# Editing a nanobody against septicolysin

Our target is septicolysin: MSEMTFTSASAAKFIRRLEDEKARLLTSERENATYVLAQGEEELPPEYDYEQSFAQVDEIDRKVRQVRHALHAFNAVTLIPEEGITIDEALVLMAQLNNKLRRLDMLRSNQAKRRCESGLFHGNAVIEYEYANYDVKRAAEDYRALYERIAELQLRLDLVNQTERFSVEL

Our starting nanobody, numbered sequentially along its chain: QVQLVESGGGLVQAGGSLRLSCAASGFTVSEFQNYWYRQAPGKEREWVAAISSVGGRTEYADSVKGRFTISRDNAKNTVYLQMNSLKPEDTAVYYCYVFVSKNYWGQGTQVTVSA

Folding the sequences together gives this model.
Amino acid sequence: MSEMTFTSASAAKFIRRLEDEKARLLTSERENATYVLAQGEEELPPEYDYEQSFAQVDEIDRKVRQVRHALHAFNAVTLIPEEGITIDEALVLMAQLNNKLRRLDMLRSNQAKRRCESGLFHGNAVIEYEYANYDVKRAAEDYRALYERIAELQLRLDLVNQTERFSVEL
Amino acid sequence: QVQLVESGGGLVQAGGSLRLSCAASGFTVSEFQNYWYRQAPGKEREWVAAISSVGGRTEYADSVKGRFTISRDNAKNTVYLQMNSLKPEDTAVYYCYVFVSKNYWGQGTQVTVSA
């Protein structure tokens, strides 16, 4: 077993590479576990080692399990200095702020007052107006402020994900 | 064999100062984020200060901002907590902490601030 040092970003990349290798090994196994001969054809089996195939995949699975566990533990305790929250908390906050941004994007696109088209389909033509039940200009201002806040949080999170380290014994 | 050994605690009058030291071995302090925590009697352990690996960025709990300073000496592989303007509510066992392969804690050093 050897000790490897990761950042959050490099651990995620390492796991992805292991999972890709596992996928390649399983594809090779599916292709080579059986072979076909025509009647009278000389035997020419593809390369396949049943024991080695299982051992290789099991070793990948063990490494992924260990690195994922360590990464989760690291994310749960590691602070983003300028934010005073952990990486784990920041990931949840980012998702929440992006959801809030989508809400503000919808609200800022309304008009304060708009003539309704639906009144045009009634037998009695009645002019109706749709009003925003909030300050549309304020929603646009809040959108821009939140957009800048999200960008700032993302930069700080990226910096921590690329610089702070943890170790795993693999 | 990561080890953290705190020192520098003691009894001090309110308004006084102490500097805590955390001597580290088994890892290089500049490569990992380092922390100070404290635990008062009958309370849960609470975070006090952190110093990042790259750039030495620092952050503090609201209760100690402006009074405490975390620092490190890479040549001595040691993390410090300079505590100024101490208050009776700062009375606690102070621990240094690092995550390397897992959570590592020092044994703690007692700080007592008399009124």

Every structure here is computed, and each edit's effect is inferred from those predictions rather than measured.

## Round 1: Tyr35 to Asp, Phe99 to Tyr, Ser101 to Ala

Against the target, this variant is predicted to perform far worse than the running best, our starting nanobody. It has no reliable pose, so consider what the original residues do. In CDR1, Tyr35 hydrogen-bonds to the backbone of the target's Val77 and Leu79. In CDR3, Phe99 rests on target Ala73, Phe74, Val77 and Phe166, while Ser101 meets target Ser167. Shortening Tyr35 or bringing a hydroxyl into that hydrophobic patch could each be costly.

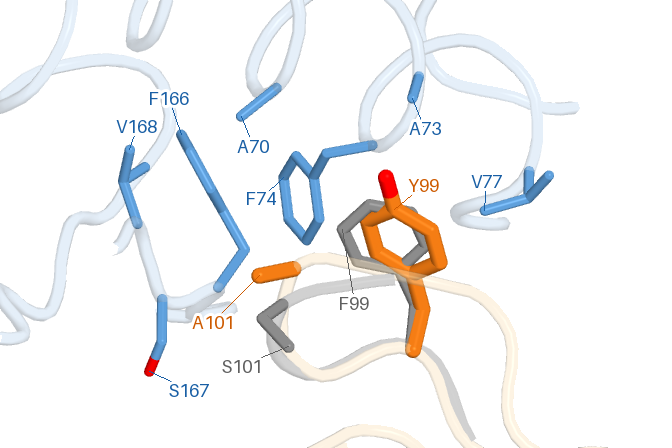
Phe99 to Tyr and Ser101 to Ala, laid onto the earlier pose near target Phe74, Phe166 and Ser167, with old side chains gray, new ones orange and target residues blue. In every panel, a dashed line is a polar contact in that particular model; the text counts only contacts that most of the models share.

## Round 2: Phe32 to Tyr, Ser101 to Ala

This pair falls far below the running best in the predictions, with no dependable placement. Phe32, in CDR1, normally lies against the target's Arg165 and Phe166. We add a hydroxyl there and remove one beside target Ser167, and cannot say which matters more.

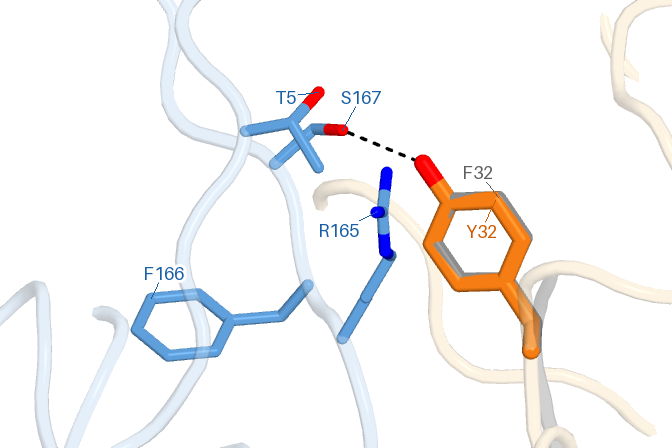
Phe32 to Tyr beside target Arg165, Phe166 and Ser167.

## Round 3: Ser52 to Thr, Val100 to Ile, Asn103 to Ser

With these edits installed, we expect a better binder. In CDR2, Ser52 only grazes the target's Pro81 and Glu164, whereas threonine settles against both; its extra methyl may fill a small gap. Ile100 keeps the backbone hydrogen bond to target Ser167. Ser103 gives up a faint contact with target Val77, and the binder's Arg57 leaves Pro81. No edit earns sole credit, and we carry all three forward.

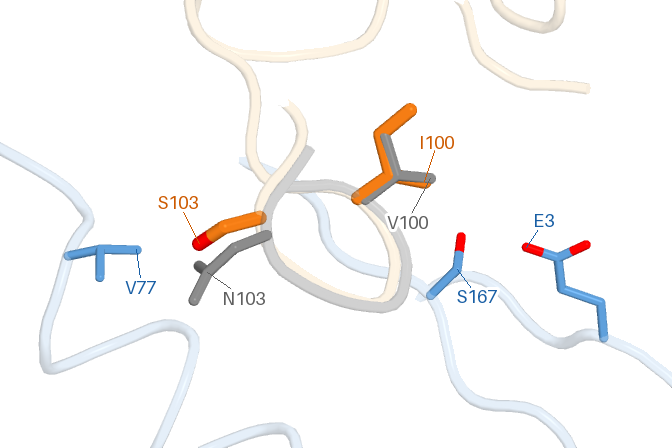
Val100 to Ile and Asn103 to Ser near target Val77 and Ser167.

## Round 4: Val54 to Ile, Phe99 to Tyr, Ile100 to Met

In silico, this set should sharply lower affinity, and no convincing complex forms. Val54, in CDR2, ordinarily touches target Thr163, and Ile100 bonds through its backbone, which methionine could also do. Suspicion therefore falls on Tyr99, again bringing a polar group to a hydrophobic surface.

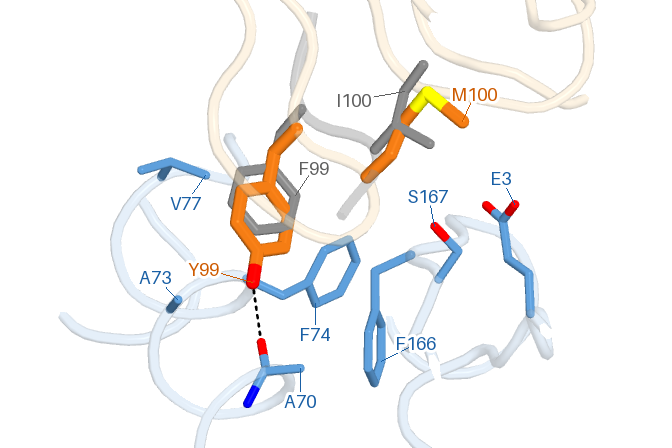
Phe99 to Tyr and Ile100 to Met near target Ala73, Phe74, Phe166 and Ser167.

## Round 5: Phe32 to Ile, Phe99 to Trp

This variant is predicted to do much worse than the running best, and its pose is uncertain. Isoleucine removes the flat ring lying along target Arg165. Tryptophan may be too large for the patch around target Phe74, so being hydrophobic might not be enough.

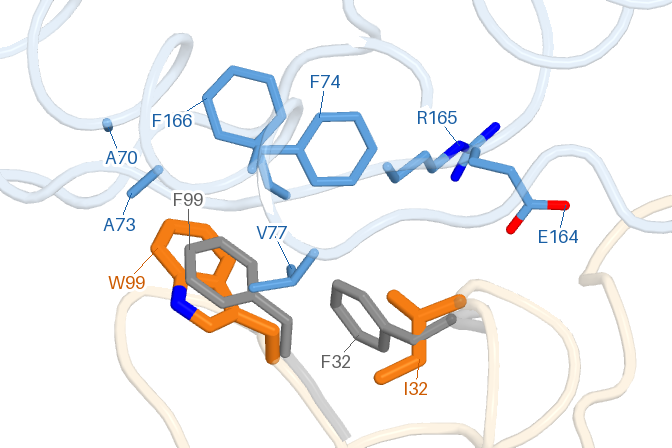
Phe32 to Ile and Phe99 to Trp near target Phe74, Val77, Arg165 and Phe166.

## Round 6: Ser53 to Trp, Ile100 to Leu

The predictions place this pair far behind the running best, without a trustworthy pose. Ser53, in CDR2, hydrogen-bonds to the target's loop residue Glu164 through both backbone and side chain. Tryptophan removes that hydroxyl and may crowd the loop, which seems more disruptive than the modest edit beside target Ser167.

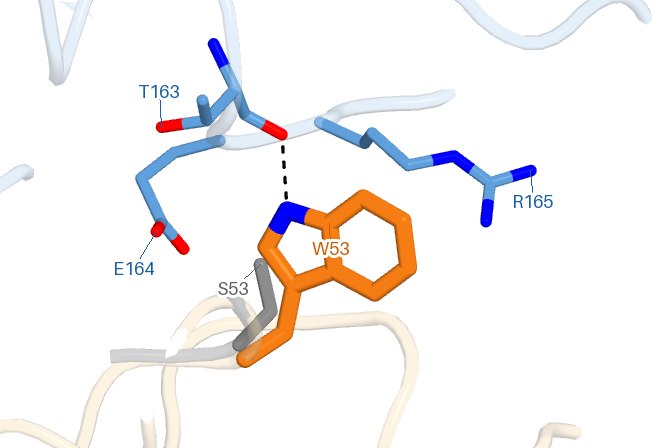
Ser53 to Trp beside target Thr163, Glu164 and Arg165.

## Round 7: Phe32 to Pro, Tyr35 to Ile, Tyr97 to Asp

With these edits, we expect a far weaker binder, and get no reliable placement. Proline removes the ring against target Arg165 and constrains CDR1. Isoleucine cannot reproduce Tyr35's hydrogen bond to the target's Leu79 backbone. In CDR3, aspartate puts a charge where Tyr97 brushes target Val77. Any of these could contribute.

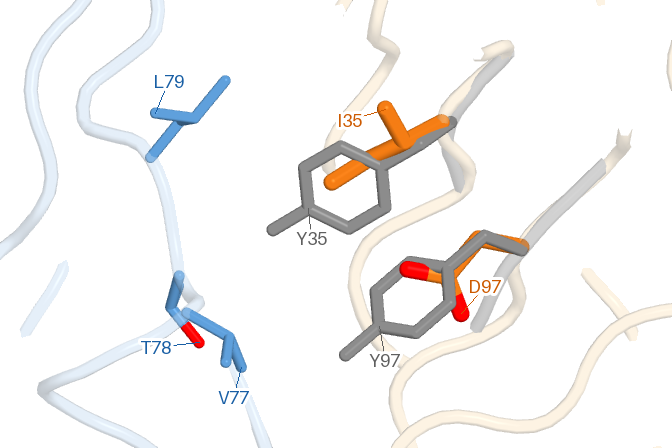
Tyr35 to Ile and Tyr97 to Asp, laid onto the earlier pose near target Val77 and Leu79.

## Round 8: Tyr35 to Lys, Ile100 to Val

Computationally, this pair should raise affinity. Lys35 still lies against target Leu79, but its hydrogen bond goes to the backbone of Val77 instead of Leu79. Lysine plausibly suits this spot, with a carbon chain for the leucine and an amino group for a backbone carbonyl. Val100 preserves the bond to target Ser167. The binder's Gln33 now also leans on Leu79, and Arg57 regains Pro81. We keep both edits.

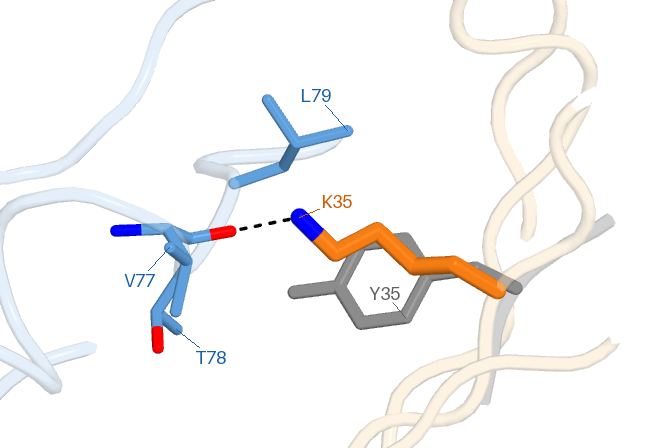
Tyr35 to Lys beside target Val77, Thr78 and Leu79.

## Round 9: Ala50 to Leu, Thr52 to Gln, Ser53 to Trp

This variant is predicted to fare far worse than the running best, with no settled pose. Ala50 skims target Leu79, Thr52 sits against Pro81 and Glu164, and Ser53's backbone bonds to Glu164. All three CDR2 side chains grow, so crowding is a reasonable guess.

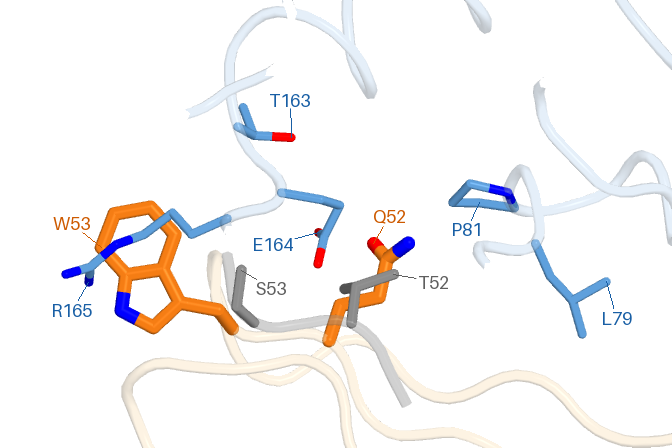
Thr52 to Gln and Ser53 to Trp near target Pro81 and Glu164.

## Round 10: Phe32 to Leu, Gln33 to Leu, Lys35 to Glu

In the predictions, this set trails the running best badly and finds no credible placement. Leu32 lacks the ring that meets target Arg165 and Phe166. Leu33 cannot make glutamine's side-chain hydrogen bond to the target's Leu79 backbone, and Glu35 cannot donate one to Val77. Losing both donors may loosen CDR1's hold.

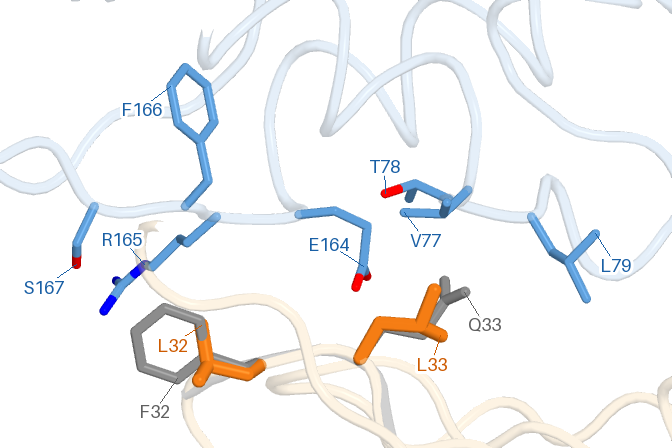
Phe32 to Leu and Gln33 to Leu, laid onto the earlier pose near target Leu79, Arg165 and Phe166.

## Round 11: Gln33 to Arg, Ser53 to Arg, Arg57 to Leu

With these edits installed, the binder should be much weaker, and its predicted pose is unreliable. Leucine forfeits the salt bridge from Arg57, in CDR2, to target Glu82. The new arginines may be too long for the places beside target Leu79 and Glu164, even though Glu164 offers an opposite charge.

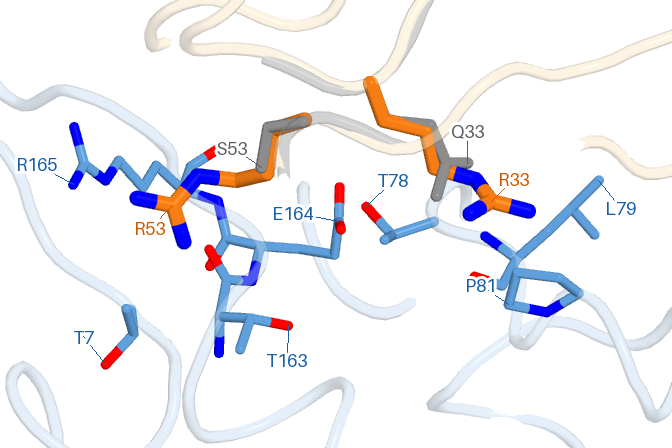
Gln33 to Arg and Ser53 to Arg, laid onto the earlier pose near target Leu79 and Glu164.

## Round 12: Lys35 to Tyr, Thr52 to Ser

In silico, these reversions should lower affinity substantially. This time we have a pose to inspect. Tyr35 touches target Leu79 but lacks lysine's bond to Val77, and Ser52 only brushes Pro81 and Glu164. The binder's Gln33 also stops leaning on Leu79. This supports Lys35 and Thr52 as a pair, without separating their contributions.

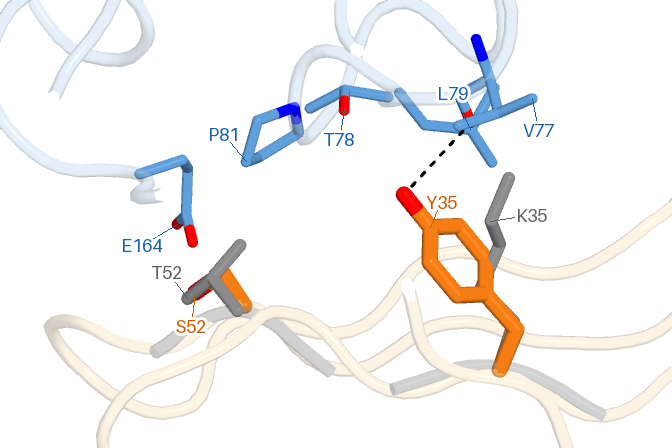
Lys35 to Tyr and Thr52 to Ser near target Val77, Leu79, Pro81 and Glu164.

## Round 13: Phe32 to Tyr, Thr52 to Ile, Glu59 to Asn

This variant is predicted to perform far worse than the running best. Tyr32 keeps target Arg165 and trades contact with Phe166 for a hydrogen bond to Ser167. Ile52 retains threonine's contacts. In CDR2, Asn59 merely skims the target's Ile80 to Gly84 stretch, where glutamate rested on Pro81. The binder's Glu31 even gains a salt bridge to Arg165, so the contacts do not fully explain a drop this large.

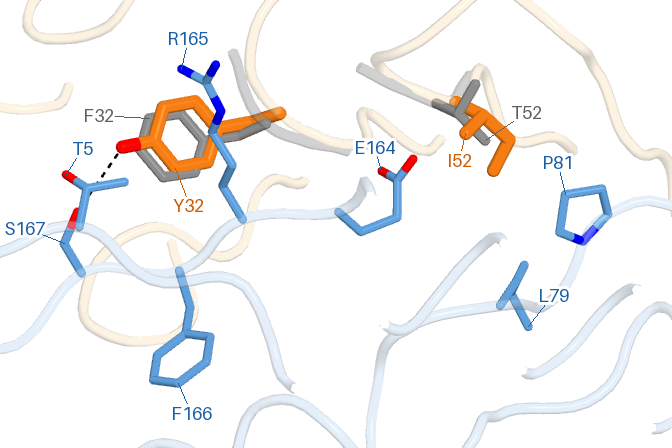
Phe32 to Tyr and Thr52 to Ile near target Pro81, Glu164, Arg165 and Ser167.

## Round 14: Val54 to Glu, Glu59 to Phe, Ser101 to Thr

In the predictions, this set outperforms the running best. Glu54 keeps contact with target Thr163 and adds a salt bridge to Arg165. Phe59 spreads across target Leu79, Ile80 and Pro81, a hydrophobic stretch that likely suits a ring better than a charge. Thr101 sits firmly against target Ser167, which serine had been only grazing.

Elsewhere, the binder's Gln33 gains contact and a hydrogen bond with Glu164, while Thr52 leaves Glu164 and Arg57 leaves target Leu159. All three edits go forward, sharing the credit.

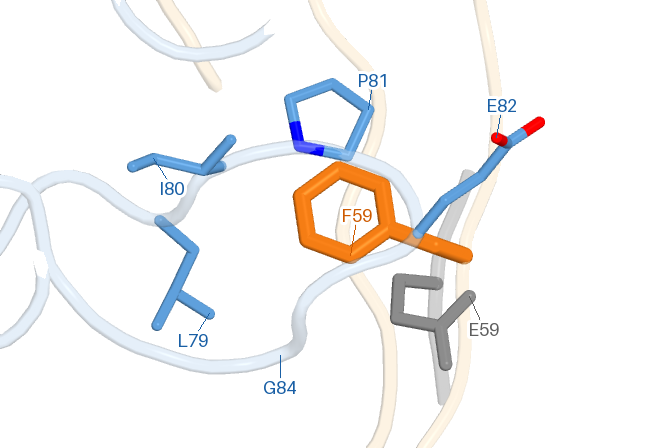
Glu59 to Phe beside target Leu79, Ile80 and Pro81.

## Round 15: Lys35 to Tyr, Glu54 to Ile, Phe59 to Glu

With these edits, we expect a much poorer binder. Tyr35 bonds to the target's Leu79 backbone instead of Val77. Ile54 keeps Thr163 but loses the Arg165 salt bridge, and Glu59 reaches only Pro81. The binder's Gln33 loses its bond to Glu164. Thr52 and Arg57 recover their earlier contacts, apparently too little to compensate.

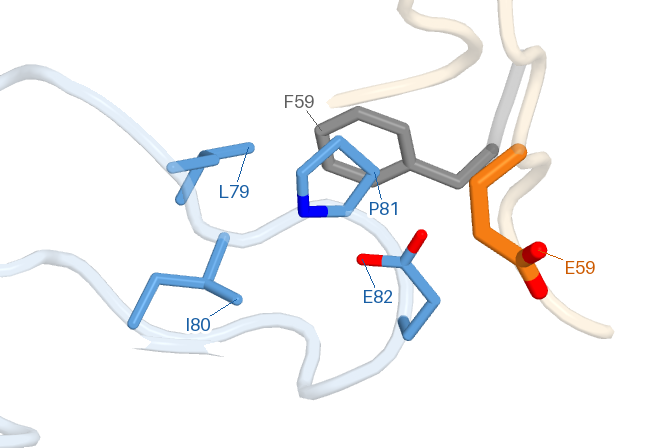
Phe59 to Glu beside target Leu79, Ile80 and Pro81.

## Round 16: Glu31 to Tyr, Ser53 to Lys, Phe59 to Thr

Computationally, this set should greatly reduce affinity, and it yields no dependable pose. Glu31, in CDR1, bonds to target Arg165 through its backbone, which tyrosine could preserve. Likelier culprits are Lys53, displacing a compact serine bonded to target Thr163 and Glu164, and Thr59, probably too small to cover Leu79 through Pro81.

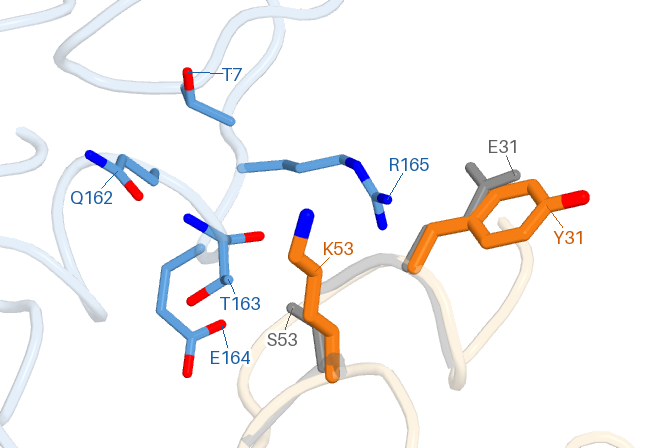
Glu31 to Tyr and Ser53 to Lys, laid onto the earlier pose near target Thr163, Glu164 and Arg165.

## What the predictions favor

The best design overall comes from round 14, with a confidently modelled interface and a predicted standing far above the start. It carries Tyr35 to Lys, Ser52 to Thr, Val54 to Glu, Glu59 to Phe, Ser101 to Thr and Asn103 to Ser.

Its sequence is: QVQLVESGGGLVQAGGSLRLSCAASGFTVSEFQNKWYRQAPGKEREWVAAITSEGGRTFYADSVKGRFTISRDNAKNTVYLQMNSLKPEDTAVYYCYVFVTKSYWGQGTQVTVSA

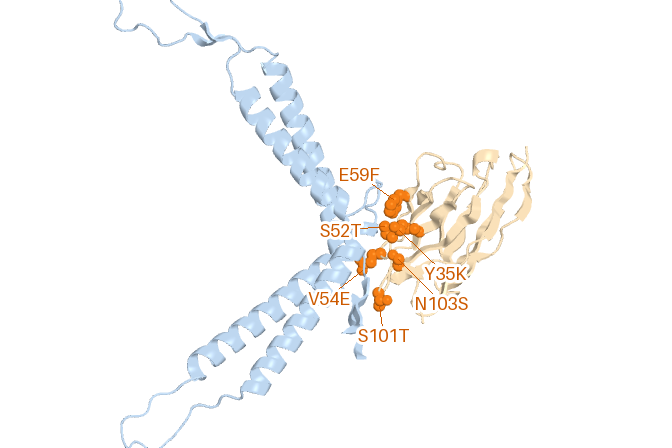
The whole final complex, with the target pale blue, the binder pale orange and side chains that differ from the start as orange spheres.

Because edits always come in groups, each preference is an inference. Along the target's Val77 to Glu82 stretch, the predictions favor hydrophobic cover with well-placed polar partners. The binder's Phe59, Thr52 and framework Trp47 supply the cover, Lys35 and Gln33 bond to the target backbone, and Arg57 pairs with Glu82.

Around target Thr163 to Ser167, they favor a small hydrogen-bonding Ser53, an acidic Glu54 for Arg165, and Phe32 against Arg165 and Phe166. Val100 holds Ser167 through its backbone, with Thr101 alongside. On the target's helical patch of Ala73, Phe74 and Val77, they favor a plain phenyl ring at binder position 99.

The predictions argue against long or bulky side chains at binder position 53, tyrosine or tryptophan at 99, acids at 35, and replacing Phe32 or Phe59. Every variant with one of those edits is predicted to bind far worse than the design it comes from.